Biochemist: The target is bacterial acylphosphatase: MIMASICTMAWVYGSVQGVGFRYSTQREALQLGVTGYARNLDDGGVEVLVCGEAEQVEKLIAWLKAGGPRSARVDRVLTEPHQPTRSWDKFAILY

The starting nanobody, numbered sequentially along its chain, is: QVQLQESGGGLVQPGGSLRLSCAASGFTSDNYIDSWVRQAPGEGREWVSSINWDGSKKYYADSVKGRFTIARDNVKNTLYLLMDSLKSDDTAVYYCARYDELTGELSWGQGTQVTVSS

Computed backbone of the complex, before any changes:
């Protein structure tokens, strides 16, 4: 079986900006070996792109859906499959 | 809206075992992910484990892997956390949470205290 790399986009809402959410997500992503980014949105949410081996991507997404990092309050997570327009070789913090 | 109520917490000695329950009632979509999350005194919340609606996928934090087992009984609409080889570091309030795949909403229980001390 080919080891396929996939991406999932997540939009996370709650008390998620200004609480270390993006950096905590980056740390979790590094431990799981996934790439992508976390970016604060003008509507108060955080956009999270997660790319990598399917099983590892699923684990990071499950972590977000269980409330993410300890310093944040996550009320809602929306997800969808994503096909990125560029490659991601690390997990970046974007602005 | 789904309502979640945890039970089964208590005082236990190191090395002991405990089973937590989370009873779900009210409306839920056909697809959801249930999780256990814990909060120790003076700490933020820590994710422990997750399981999808049919039990086919289970995930564990490294800190509990091999010691805790997440399970569900869909006839009783109940989520479980079987905790073995308990350590003082496991002392926390344990919350269950349900993520609704249809709406994207996350719902929380009120928590149950687990205390591991000699």
């Amino acid at each position: 079986m080919i080891m396929a790399s996939i991406c999932t986009m997540a939009w996370v809402y709650g008390s998620v900006q200004g609480v270390g959410f993006r950096y905590s997500t980056q740390r979790e992503a590094l431990q799981l070996g996934v790439t992508g980014y976390a970016r604060n949105l003008d509507d108060g949410g955080v956009e999270v792109l997660v790319c990598g081996e399917a099983e590892q991507v699923e684990k990071l997404i499950a972590w977000l859906k269980a409330g993410g990092p300890r310093s944040a309050r996550v009320d809602r997570v929306l997800t969808e499959p994503h096909q990125p327009t560029r490659s991601w070789d690390k997990f970046a913090i974007l602005y | 809206q789904v309502q979640l109520q945890e039970s089964g917490g208590g005082l236990v000695q190191p090395g002991g075992s405990l089973r937590l329950s989370c009873a779900a009632s009210g409306f839920t979509s056909d697809n959801y992910i249930d999780s256990w999350v814990r909060q120790a005194p003076g700490e933020g919340r820590e994710w422990v484990s997750s399981i999808n609606w049919d039990g086919s996928k289970k995930y564990y934090a490294d800190s509990v892997k091999g010691r805790f087992t997440i399970a569900r009984d869909n006839v009783k609409n109940t989520l479980y956390l079987l905790m073995d080889s308990l350590k003082s570091d496991d002392t926390a309030v344990y919350y269950c949470a349900r993520y609704d795949e249809l709406t994207g909403e996350l719902s929380w229980g009120q928590g149950t205290q687990v205390t591991v001390s000699s």

Structural biologist: All structures and binding changes here are computed predictions, not measurements.

Biochemist: What does the first step, K57G/Y99F in the binder, do?

Structural biologist: It is predicted to be deleterious. Originally, K57 in CDR2 forms a salt bridge with target E58, and Y99 in CDR3 hydrogen-bonds to the backbone of target V77. The mutations remove both the charge and the hydroxyl, so either could be responsible. The variant cannot be placed reliably, and the start remains our baseline.

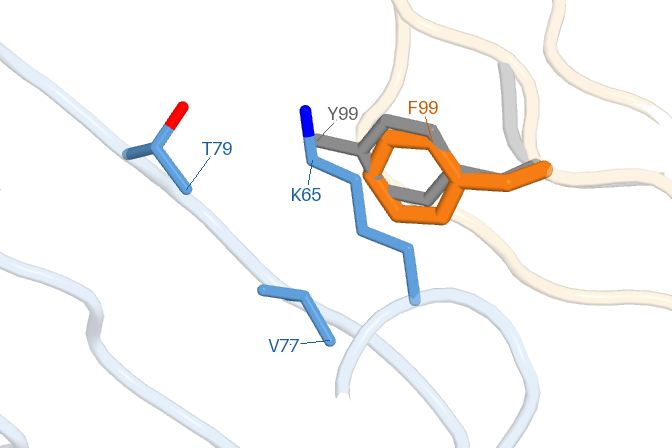
Binder Y99F near target K65 and V77, with the old side chain gray, the new one orange and target residues blue. Each close-up shows one of several predicted models, with close polar atoms joined by dashes; only those that persist from model to model count as bonds in the text.

Biochemist: What about L106Y in CDR3?

Structural biologist: That is predicted to be deleterious. L106 makes a backbone-to-backbone hydrogen bond with D75 on a target strand. Tyrosine could in principle keep that bond, so its bulk may be the problem, but its placement is uncertain.

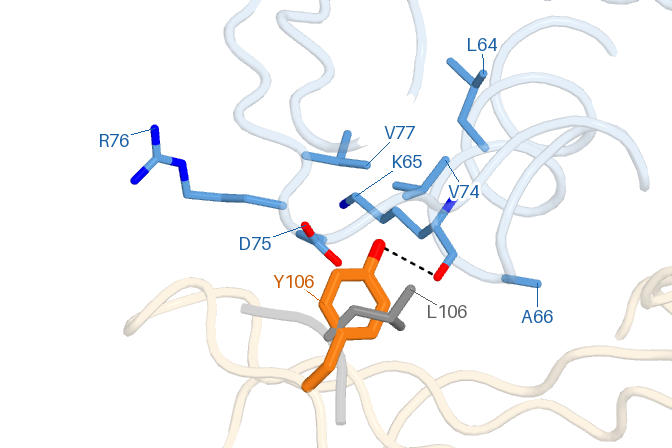
Binder L106Y beside target K65, V74 and D75.

Biochemist: And K57R/L106N?

Structural biologist: The pair is predicted to be deleterious, with no dependable binding geometry. Arginine retains the charge that pairs with target E58, though in a different shape, while asparagine makes position 106 polar. This step cannot separate their effects.

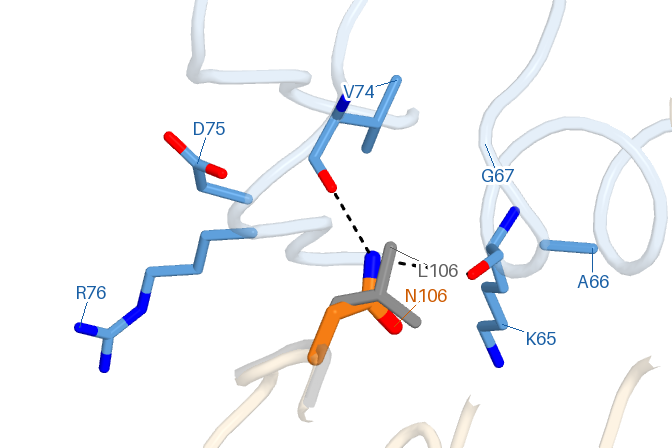
Binder L106N with target K65, D75 and R76.

Biochemist: How does S50Q/L106M fare?

Structural biologist: It too is predicted to be deleterious. S50 in CDR2 only grazes A62 and A66 on the target helix. Glutamine might crowd that spot, or flexible methionine might fit less well than leucine; the modelled complex is too uncertain to say.

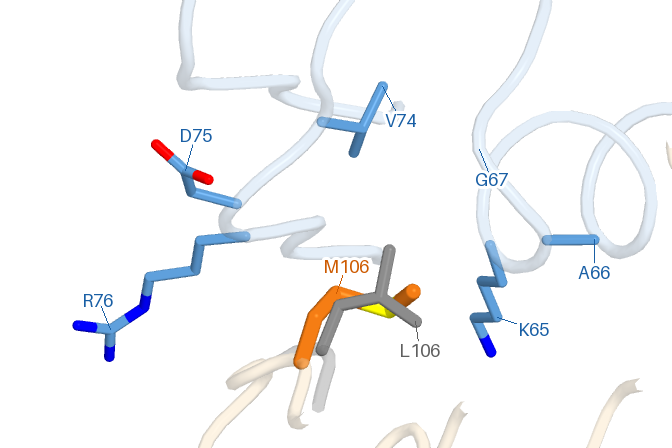
Binder L106M near target A66, V74 and D75.

Biochemist: What happens with S35R in CDR1?

Structural biologist: This mutation is predicted to be deleterious. The small serine rests against target A66, where a long, charged arginine plausibly lacks room. No trustworthy arrangement emerges to confirm that.

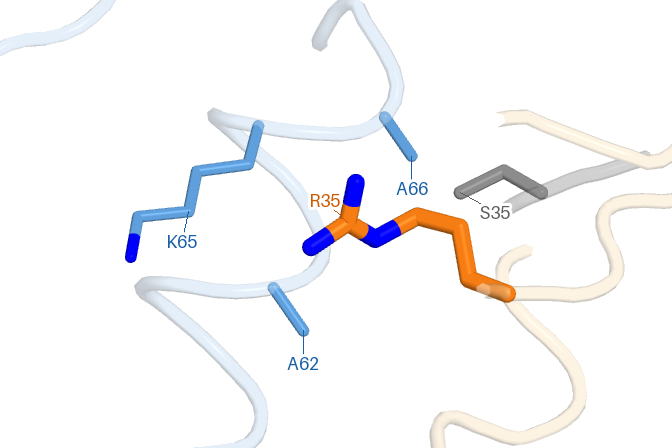
Binder S35R with target A62, K65 and A66.

Biochemist: And L106N by itself?

Structural biologist: Even alone, it is predicted to be deleterious. Its contacts are unresolved, but asparagine is close to leucine in size, which suggests that hydrophobic character matters beside the backbone bond to target D75.

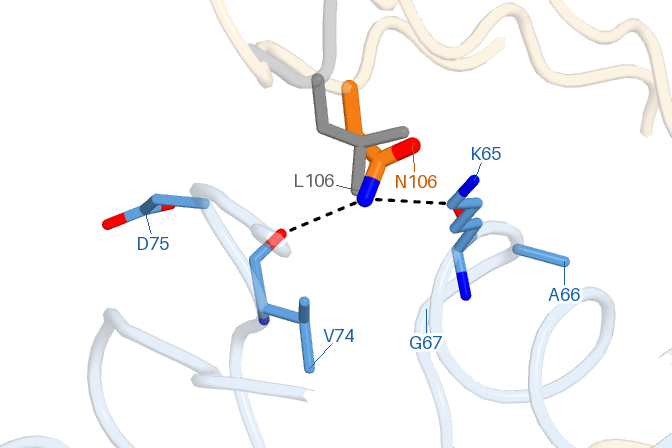
Binder L106N beside target K65, V74 and D75.

Biochemist: What does L106R do?

Structural biologist: It is predicted to be deleterious, so the baseline is still the start. The binder's position is again unclear. Arginine might pair with target D75, but it also brings positive charge near target K65 and sacrifices leucine's compact, nonpolar shape.

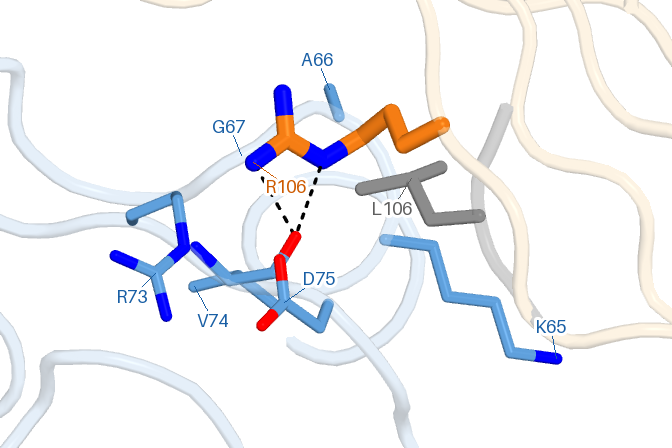
Binder L106R among target K65, R73 and D75.

Biochemist: How about Y59L/E105Y?

Structural biologist: This step is predicted to be strongly beneficial and becomes the baseline. In CDR2, Y59 lay against target E58, K59 and A62, whereas leucine keeps only E58. In CDR3, E105 hardly reached target D75 and R76, but tyrosine lies against R76, and binder L106 gains contact with target K65. Aromatic rings suit arginine's flat guanidinium group, which may explain the gain, although neither mutation is tested alone.

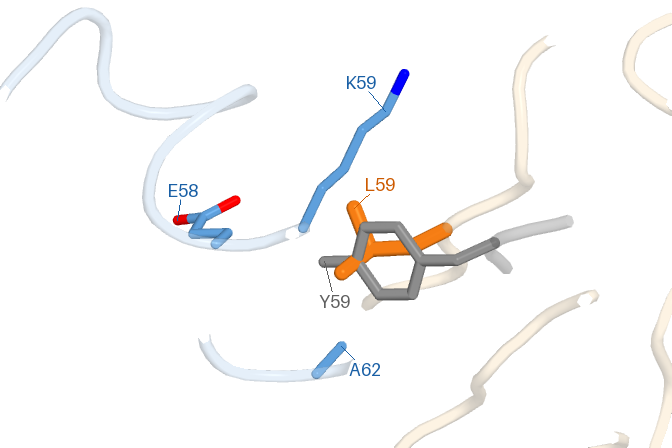
Binder Y59L beside target E58, K59 and A62.

Biochemist: From there, what does L59T/Y99D give?

Structural biologist: It is predicted to be strongly deleterious, and the complex cannot be modelled with confidence. Threonine offers less nonpolar surface to target E58, while aspartate replaces the ring lying against target K65 and V77 with a short, charged group that may be costly to bury.

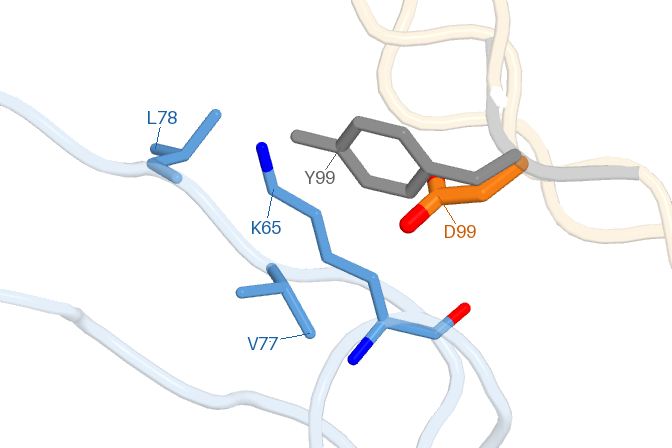
Binder Y99D, overlaid on the baseline's pose, near target K65, V77 and L78.

Biochemist: And L59S/G104Q?

Structural biologist: That is also predicted to be strongly deleterious, without a reliable structure. Serine may give up leucine's contact with target E58. G104 in CDR3 pairs its backbone with that of target V77, and adding a side chain could restrict the loop's shape.

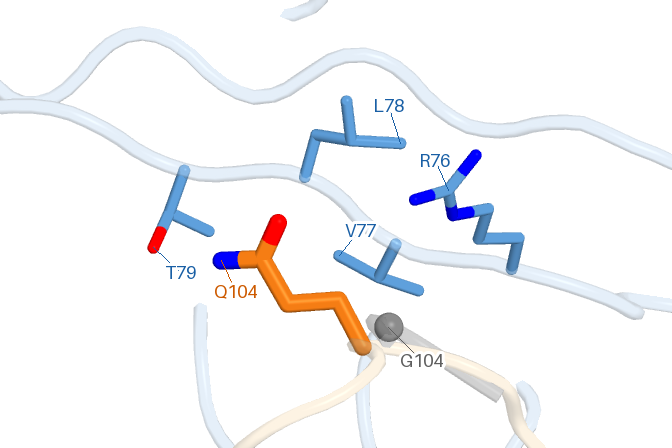
Binder G104Q with target R76, V77 and L78.

Biochemist: What about I33R/Y99F?

Structural biologist: Together they are predicted to be strongly deleterious. I33 in CDR1 only brushed target K65, and arginine puts a like charge beside it. F99 still touches target K65 and V77 but cannot hydrogen-bond to the V77 backbone, and binder L106 loses its K65 contact. Repulsion is a plausible cause, though it is not isolated.

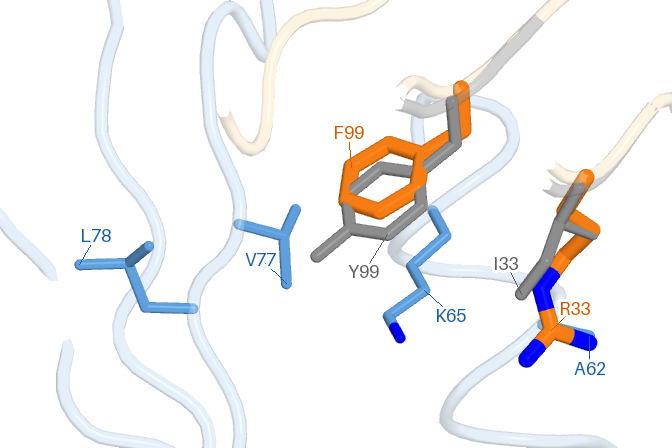
Binder I33R/Y99F near target A62, K65 and V77.

Biochemist: How does T103Y/Y105H compare?

Structural biologist: It is predicted to be neutral, so the baseline stays. Target R76 loses its hydrogen bond to the T103 backbone and its contact with Y105, and binder G104 loses its bond to target V77. Meanwhile, binder L59 and Y60 engage target K59, and binder Y99 reaches R76. These shifts may offset each other.

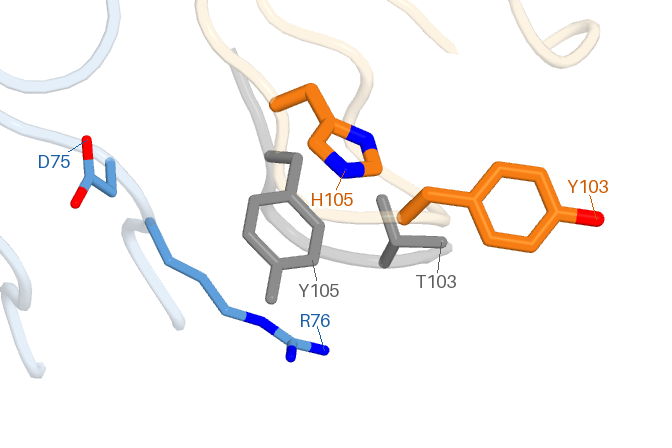
Binder T103Y/Y105H beside target D75 and R76.

Biochemist: And G104L alone?

Structural biologist: The mutation is predicted to be deleterious. Leucine keeps the backbone bond to target V77 and adds contact with R76 and L78, but binder T103 and L106 lose their links to target R76 and K65, respectively. The previous step tolerated those losses, so contacts alone don't explain this. The loop may need glycine's flexibility.

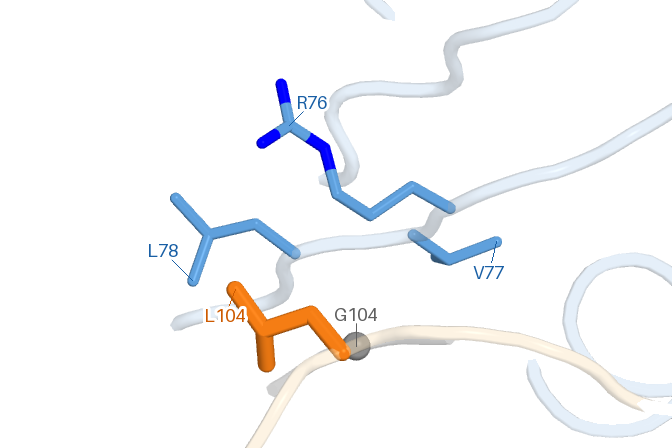
Binder G104L with target R76, V77 and L78.

Biochemist: What does Y99Q do?

Structural biologist: It is predicted to be beneficial and joins the baseline. Glutamine no longer lies against target V77, but keeps the hydrogen bond to its backbone and the contact with target K65. Binder I33 and K57 settle against target K65 and E58, respectively, and the binder's E43 backbone bonds to target R70. A slimmer side chain may let the surfaces fit more closely.

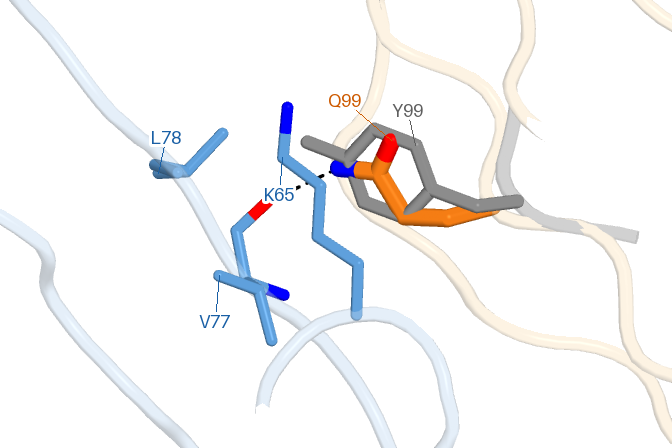
Binder Y99Q near target K65, V77 and L78.

Biochemist: Then K57H/G104F?

Structural biologist: This pair is predicted to be strongly deleterious. Histidine, usually uncharged, turns the salt bridge with target E58 into a hydrogen bond. Phenylalanine touches target V77 and L78, but the backbone bonds from binder positions 103 and 104 to that strand disappear. Either change could be costly.

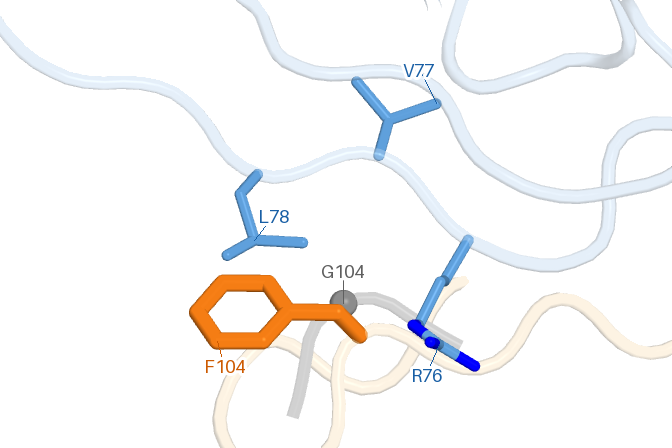
Binder G104F beside target R76, V77 and L78.

Biochemist: What about S50N/L59I?

Structural biologist: It is predicted to be strongly deleterious. Asparagine, like serine, just skims target A62, while isoleucine keeps target E58 but loses K59. Binder Q99 gains a hydrogen bond to target K65, yet binder I33 and S35 lose their hold on the helix. A larger residue at 50 or branching near the backbone at 59 may shift how the binder sits.

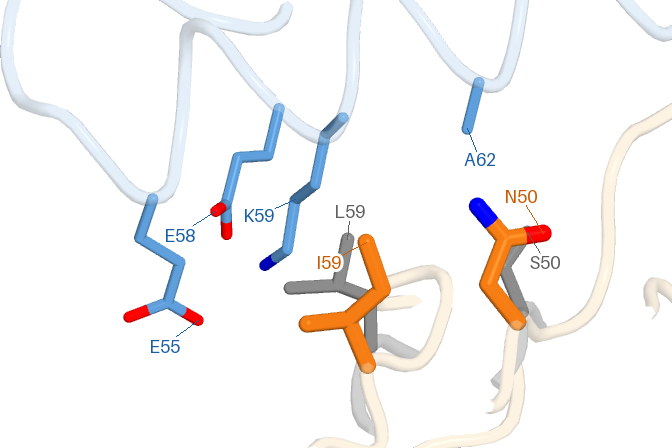
Binder S50N/L59I with target E58, K59 and A62.

Biochemist: And Q99Y/L106T?

Structural biologist: That step is predicted to be strongly deleterious. L106 nestled among target K65, V74, D75 and R76 and bonded to the D75 backbone; threonine trades this for a hydrogen bond to the K65 backbone. Tyrosine regains contact with target V77, but binder I33 and S35 again disengage. Both mutations may contribute, given the earlier single changes at these positions.

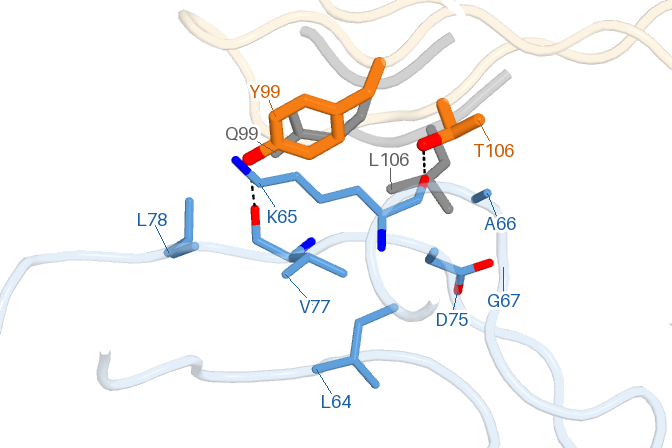
Binder Q99Y/L106T near target K65, D75 and V77.

Biochemist: How does G104M fare?

Structural biologist: It is predicted to be strongly deleterious. The structure is too uncertain to show whether the backbone bond to target V77 survives. As with leucine, the result suggests that this part of the loop tolerates a bulky side chain poorly.

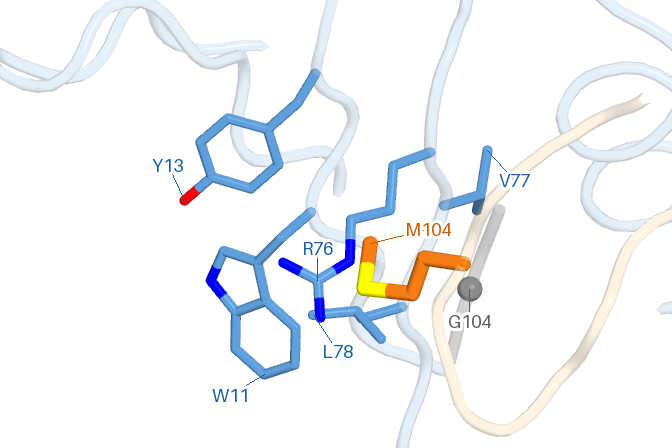
Binder G104M, overlaid on the baseline's pose, near target R76, V77 and L78.

Biochemist: What does L59Y/Q99L give?

Structural biologist: It is predicted to be beneficial and becomes the baseline. The restored Y59 keeps leucine's contacts with target E58 and K59, reaches A62 and hydrogen-bonds to E58. L99 gives up the bond to the target V77 backbone but fits against V77 and K65, so nonpolar contact may suffice there. Framework R45 also bonds to the backbone of target P69 and A72, while contacts with target R70 fall away. Neither mutation can take sole credit.

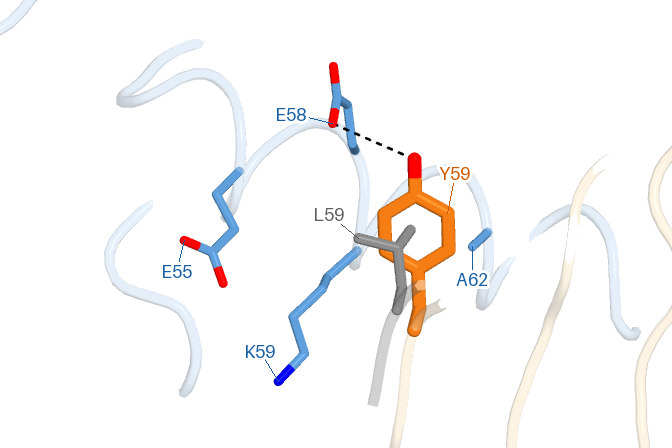
Binder L59Y beside target E58, K59 and A62.

Biochemist: Which design ranks best overall?

Structural biologist: The start with Y99L/E105Y, which is predicted to bind far better than the original: QVQLQESGGGLVQPGGSLRLSCAASGFTSDNYIDSWVRQAPGEGREWVSSINWDGSKKYYADSVKGRFTIARDNVKNTLYLLMDSLKSDDTAVYYCARLDELTGYLSWGQGTQVTVSS

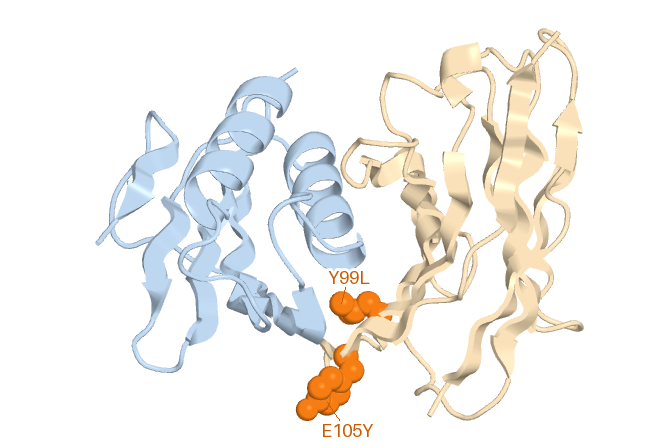
The final complex, with the target pale blue, the binder pale orange and the Y99L/E105Y side chains as orange spheres.

Biochemist: So what does this target want from a binder?

Structural biologist: Along the target strand from V74 to L78, the predictions favor backbone pairing with CDR3, with glycine at binder position 104, leucine at 106 and probably tyrosine at 105 against target R76. At binder 99, they favor an uncharged side chain slimmer than tyrosine, such as leucine or glutamine.

On the target helix, the favored design has binder K57, D62 and E101 forming salt bridges with target E58, K59 and K65, respectively. Binder I33, W47 and Y59 supply nonpolar surface, and positions 35 and 50 stay small. Binder W47, D62 and E101 are never varied, so their roles rest on modelled contacts alone.

The predictions disfavor bulk at binder 104, polar or aromatic replacements at 106 and arginine at 35. Paired mutations also caution, less directly, against positive charge at 33 and against replacing K57.